Engineer: The target is a bacterial rhamnogalacturonan lyase domain-containing protein: MQWRHALTLLGSLAIAVGLSCARSPEPQPIQKTGAARGNATIKGVVKFTGTPLKPRMISMKQDKKCDALHKGKPVPSDEFVLNKNGTLKWVLVYVKNPPKGNYKPPSKPVELDQKGCHYTPHVFGIMVGQTLEIVNSDGFLHNVHFVGKKNPQFNQAQPTSAVKIRKQFRSPELPPDSYFKCDVHPWMKAWVGIFDHPFFAVTDDSGSFTISGLPAGTYEIEAWHERLGKQTQKVTVKAGETKTITFTFKR

The starting design is a 64-residue minibinder: NEQEIRALERERLQELRANYERAQRKSRSRRKSRANLELYLKFRRQIRQYFREEIRENRRREAQ

Co-folded model of the target and the binder:
Amino acid sequence: MQWRHALTLLGSLAIAVGLSCARSPEPQPIQKTGAARGNATIKGVVKFTGTPLKPRMISMKQDKKCDALHKGKPVPSDEFVLNKNGTLKWVLVYVKNPPKGNYKPPSKPVELDQKGCHYTPHVFGIMVGQTLEIVNSDGFLHNVHFVGKKNPQFNQAQPTSAVKIRKQFRSPELPPDSYFKCDVHPWMKAWVGIFDHPFFAVTDDSGSFTISGLPAGTYEIEAWHERLGKQTQKVTVKAGETKTITFTFKR
Amino acid sequence: NEQEIRALERERLQELRANYERAQRKSRSRRKSRANLELYLKFRRQIRQYFREEIRENRRREAQ
């Protein structure tokens, strides 16, 4: 009789629960999400003026599989990506003086992919204790080499698309000290900001960033670009306010 | 299925070897040449271990 085993399992669970007799530890208090957070937002764009950097063209001819993915043509570097609207992609924007608090990392992993013999995203942020999931969409041999000063380095081969590598960081640190490279494909690079708070963003194809959940206060907001360096602004926000700011890098 | 896994392992080891040989042709110092060799040996161990686990997993699945 197929269902007899299910009844036995249910009976065992009921007996175990019934024998506990209020000797179990009391439930821990529910932790409040955003205990050191508020409802203000700092958002904006990162603009560029002046003479753009010339695109550095990457030749992949030393690797037949990478070269074939790009039909034998060189590929522009992600070091300087100027959007059509005159803004910059891949700018790390973050609060330098976050409110003090214990910030729980998101349960959702950040993904770093190896596709078209590039790391994607080229620049990203992650929280201390948040899972980084490293995938190989290309499916042929890559390696993932993390370089940092405050977190242990690692270097692992990733021979197929079935290999997923999961890592967590334990200490905050910032580019240019913290980055990923590939030793098999030397042109591959990605930058990582590692934060013990959630108040960071990376600019997109519209050059836009959004930093949410801030309490009222005055913040130093820093924008970091791989080639153009840093800029910092002081921004004061009231409770619930959305403040729009602009960074302008000039060359 | 095991034959396919072993064929894929051979291909990946060939890719690694080709990369190593290119790096050695470009090397201009004994220090760089040693570093290239150490990296090659490290990745060869990791690739072989990955495919040993794939063989074990395939055998477990087929035994069920």

How does it sit?

Analyst: All structures and outcomes here are computed, not measured in an experiment. Two binder helices lie across a site made mostly of loops and strands. On the first, E11 and E15 form salt bridges with target K65, while R12, E15 and L16 gather around target L141. On the second, F43 rests against target N143, N155, A157 and V184, and Y50 covers target P159, T160 and V163.

Engineer: What does Q to E at position 46 do?

Analyst: The mutant ranks far better and becomes the running best. Both side chains hydrogen bond from the second helix to the backbone of target A157, while binder F43 trades contact with target V184 for Q156. Glutamate adds a negative charge at nearly the same size, but no salt bridge appears, so the contacts leave the large gain unexplained.

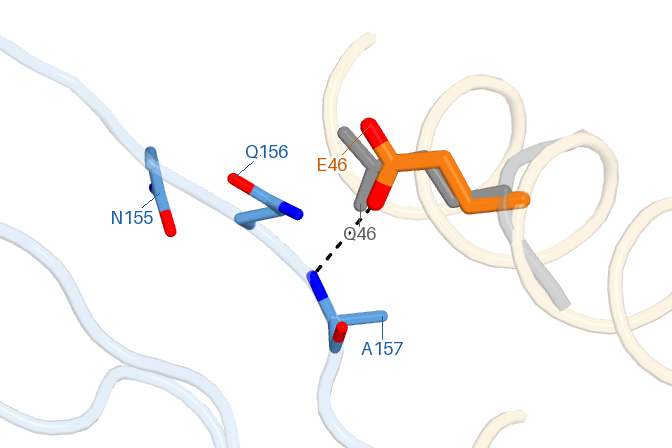
Q to E at binder position 46, with the old side chain gray, the new one orange, and target N155, Q156 and A157 blue. In every panel, a dashed line is a polar contact in that particular model; only those that persist from model to model count as bonds in the text.

Engineer: With E46 carried forward, what about E to I at position 53?

Analyst: It ranks worse. Neither residue makes a lasting contact with the target. Isoleucine may suit the second helix less well than glutamate, though that is an inference from general chemistry.

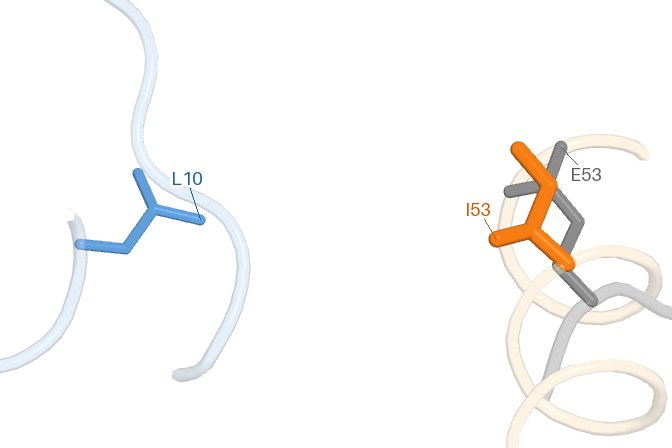
E to I at binder position 53, with target L10.

Engineer: And L to Y at position 16?

Analyst: The calculation strongly disfavors it. Leucine on the first helix nestles against target L141, a match of two nonpolar side chains. The tyrosine mutant cannot be placed reliably, so its contacts are unknown. The larger ring may not fit.

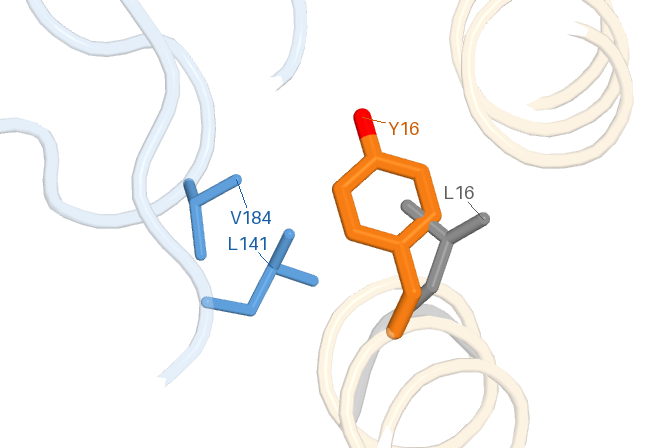
L to Y at binder position 16, with target L141 and V184.

Engineer: How does L to Y at position 39 fare?

Analyst: It underperforms in silico by a wide margin. Leucine on the second helix lies against target D183, whereas tyrosine meets target N155 instead. Binder N19 also loses its hydrogen bond to the backbone of target V184, suggesting that the added bulk unsettles the fit along that loop.

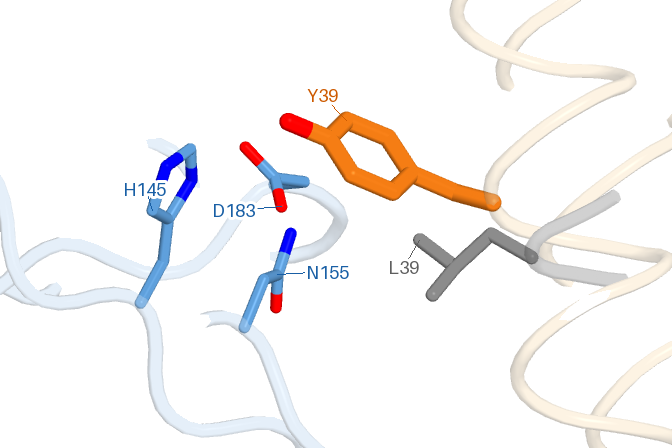
L to Y at binder position 39, with target H145, N155 and D183.

Engineer: What happens with E to D at position 46?

Analyst: This mutant ranks far worse. Aspartate keeps the charge and the bond to the backbone of target A157, and even rests against that residue. Binder K42 gains packing with target N155, and binder F43 leaves target Q156 for D183 and V184. Added contacts need not help: the shorter side chain may draw the helix into a less suitable position.

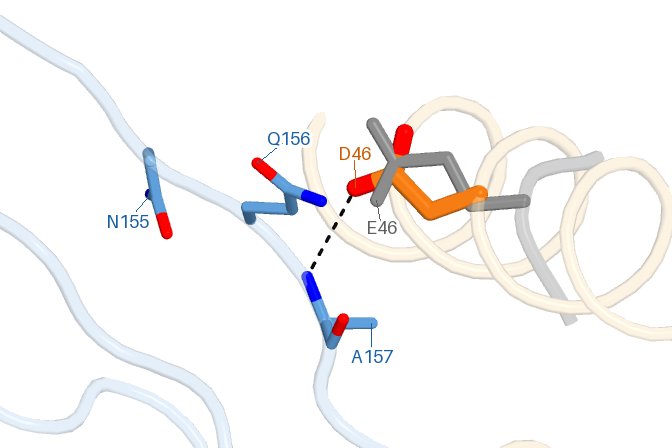
E to D at binder position 46, with target N155, Q156 and A157.

Engineer: What about R to K at position 12?

Analyst: It is disfavored by the calculation. Like arginine, lysine on the first helix sits near the positive target K65 and bonds to the backbones of target G139 and P159. However, it gives up target F140 and L141 while picking up T160. Binder N19 loses its bond to target V184, and binder Y50 loses its P159 packing and T160 bond. New contacts, including a salt bridge from binder R22 to target D63, apparently do not compensate.

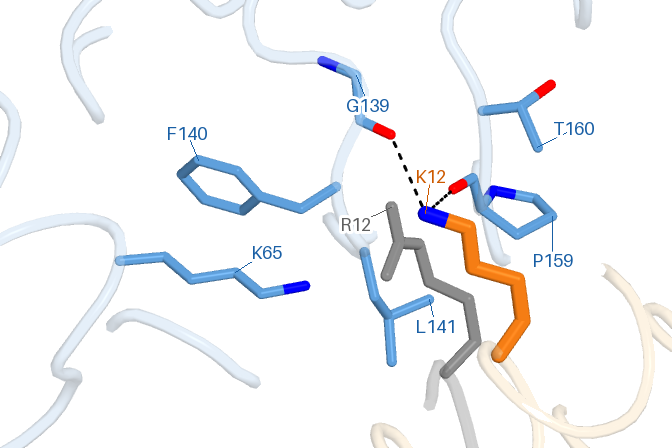
R to K at binder position 12, with target K65, G139, F140, L141, P159 and T160.

Engineer: And E to F at position 46?

Analyst: It ranks far worse, with no dependable placement to inspect. Phenylalanine's side chain cannot make glutamate's hydrogen bond to target A157. Taken together, the variants here suggest that both negative charge and glutamate's reach matter.

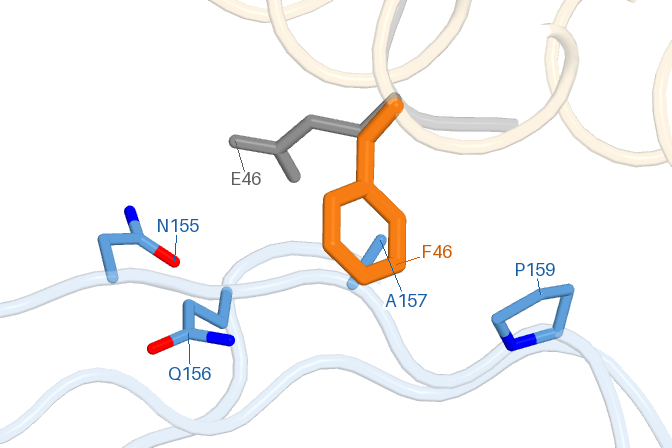
E to F at binder position 46, with target N155, Q156, A157 and P159.

Engineer: What does K to F at position 26 do?

Analyst: The ranking is about the same, so lysine stays. In the running best, this first-helix residue only grazes target Q62, and phenylalanine finds no consistent partner. There seems to be little to lose here.

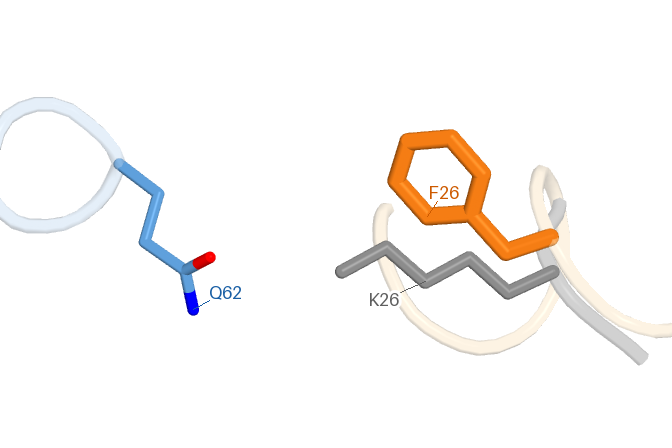
K to F at binder position 26, with target Q62.

Engineer: How about R to M at position 12?

Analyst: The mutant underperforms heavily in silico. Methionine touches target P159 and T160, but lacks arginine's backbone hydrogen bonds and its contact with target F140 and L141. Binder E15 also loses its hold on target L141. Since lysine keeps those bonds and costs less, a hydrogen-bonding, positive tip probably helps here.

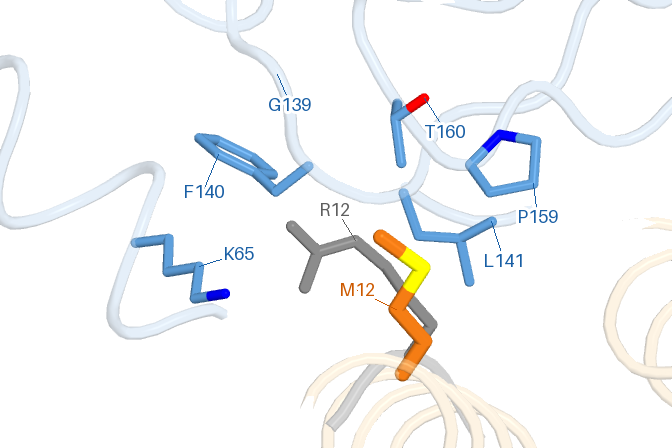
R to M at binder position 12, with target G139, F140, L141, P159 and T160.

Engineer: And N to F at position 19?

Analyst: It outperforms the running best in silico and takes its place. Asparagine on the first helix touches target V184 and bonds to its backbone. Phenylalanine gives up that bond but spreads across target D183 and V184. Binder R22 now bonds to the V184 backbone, while binder R12 loses its bond to target P159. Plausibly, the ring covers the loop better while a neighbor takes over the polar role.

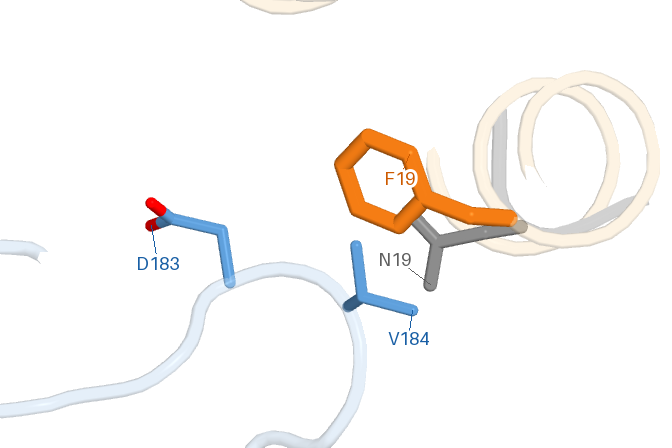
N to F at binder position 19, with target D183 and V184.

Engineer: With F19 and E46 in place, what about R to L at position 12?

Analyst: That substitution is strongly disfavored by the calculation. Leucine retains contact with target L141 and P159 but misses F140. Binder E15 again lets go of target L141, and binder R22 loses its bond to target V184. Nonpolar packing alone seems unable to replace arginine.

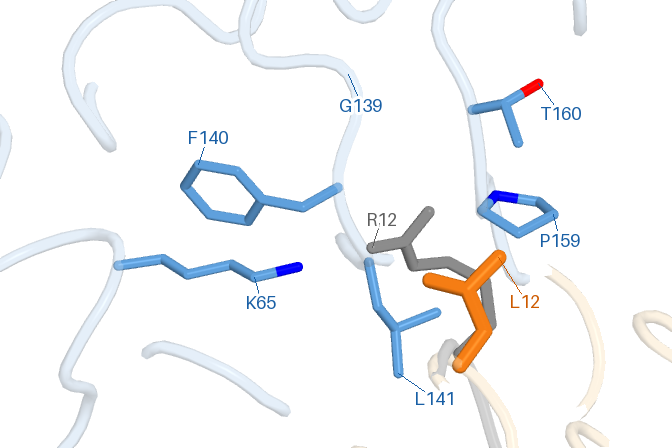
R to L at binder position 12, with target G139, F140, L141, P159 and T160.

Engineer: What comes of N to H at position 58?

Analyst: It ranks about level and is not kept. Neither residue, late in the second helix, engages the target steadily, which fits the lack of change.

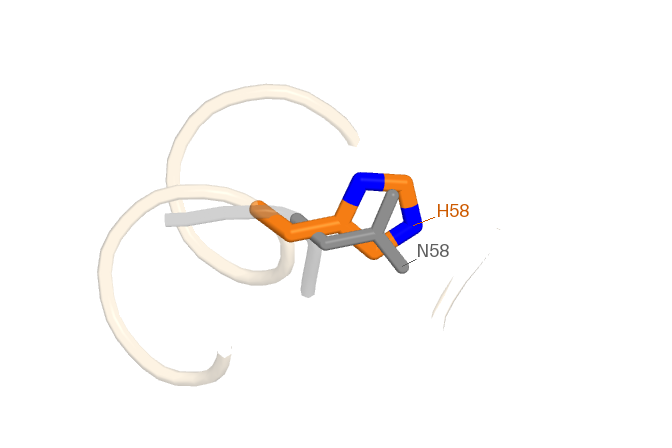
N to H at binder position 58, with no target residue near enough to draw.

Engineer: How does F to H at position 43 fare?

Analyst: It ranks worse. Histidine preserves phenylalanine's contacts with target N143, N155, Q156 and A157 and adds hydrogen bonds to both asparagines, while binder R22 loses its bond to target V184. Burying a polar ring means stripping away water, and the new bonds may not repay that cost.

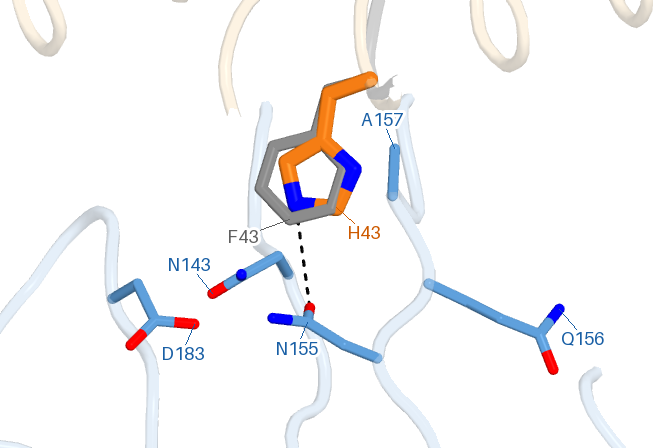
F to H at binder position 43, with target N143, N155, Q156, A157 and D183.

Engineer: And E to K at position 54?

Analyst: The calculation has no clear preference, so glutamate stays. Neither side chain at this second-helix position holds a target contact, which may be why reversing the charge matters so little.

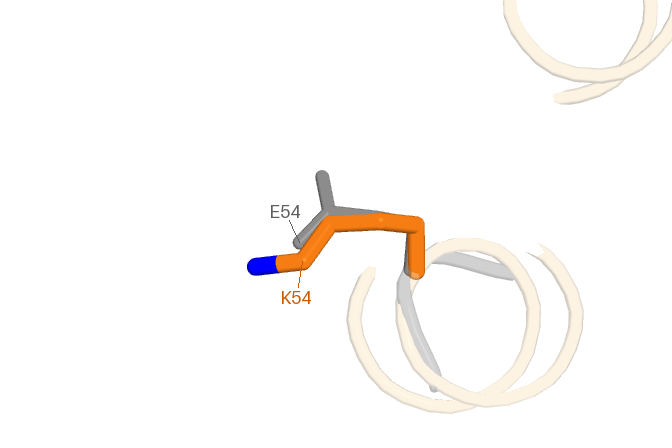
E to K at binder position 54, with no target residue near enough to draw.

Engineer: What about K to Y at position 42?

Analyst: The mutant ranks far worse. Both residues bond to the backbone of target N155, but further along the second helix, binder F43 loses target Q156 and binder I47 loses target P159. The bond from binder R22 to target V184 goes too. The ring may shift how both helices sit, and the lost charge could also matter.

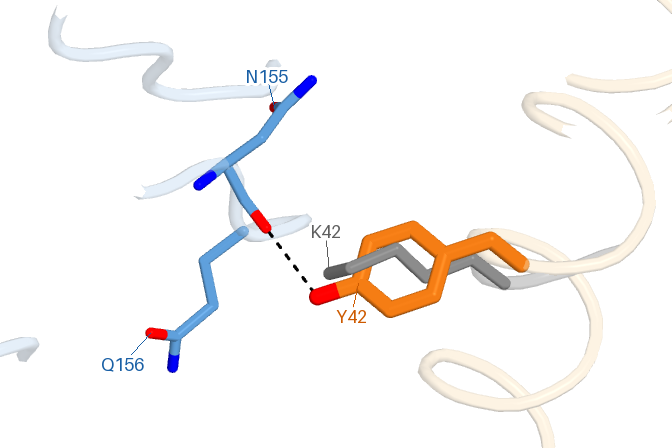
K to Y at binder position 42, with target N155 and Q156.

Engineer: Which design is best overall?

Analyst: The one combining Q to E at position 46 with N to F at position 19: NEQEIRALERERLQELRAFYERAQRKSRSRRKSRANLELYLKFRREIRQYFREEIRENRRREAQ

It ranks far better than the start, and its interface is predicted with confidence.

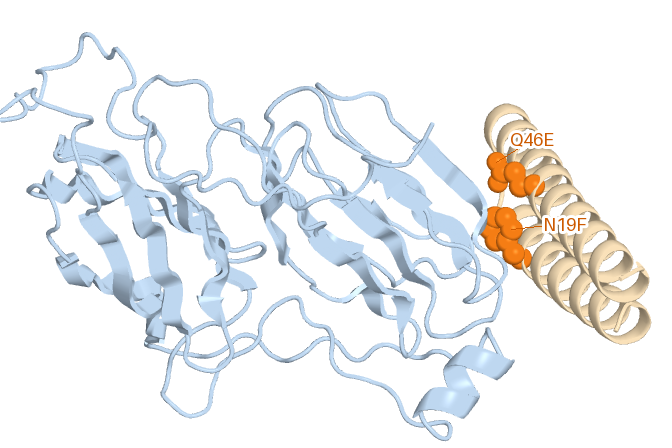
The final complex, with the target pale blue, the binder pale orange, and the substituted side chains F19 and E46 as orange spheres.

Engineer: What does this target want from a binder?

Analyst: On the first helix, the predictions favor arginine at 12 against target F140, L141 and P159, leucine at 16 beside L141, and phenylalanine at 19 over D183 and V184. On the second, they favor leucine at 39 against target D183, then lysine at 42, phenylalanine at 43 and glutamate at 46 along the target strand from N155 to A157. Binder E11 and E15 pair with target K65, and binder I47 and Y50 cover target P159, though no mutant tests these.

The predictions disfavor tyrosine at binder positions 16, 39 and 42, a shorter acid or phenylalanine at 46, histidine at 43, isoleucine at 53, and replacing R12, especially with something nonpolar. The substitutions at 26, 54 and 58 make little difference. At the interface, length and shape appear to matter alongside chemistry, since keeping a charge or adding a hydrogen bond does not ensure as good a ranking.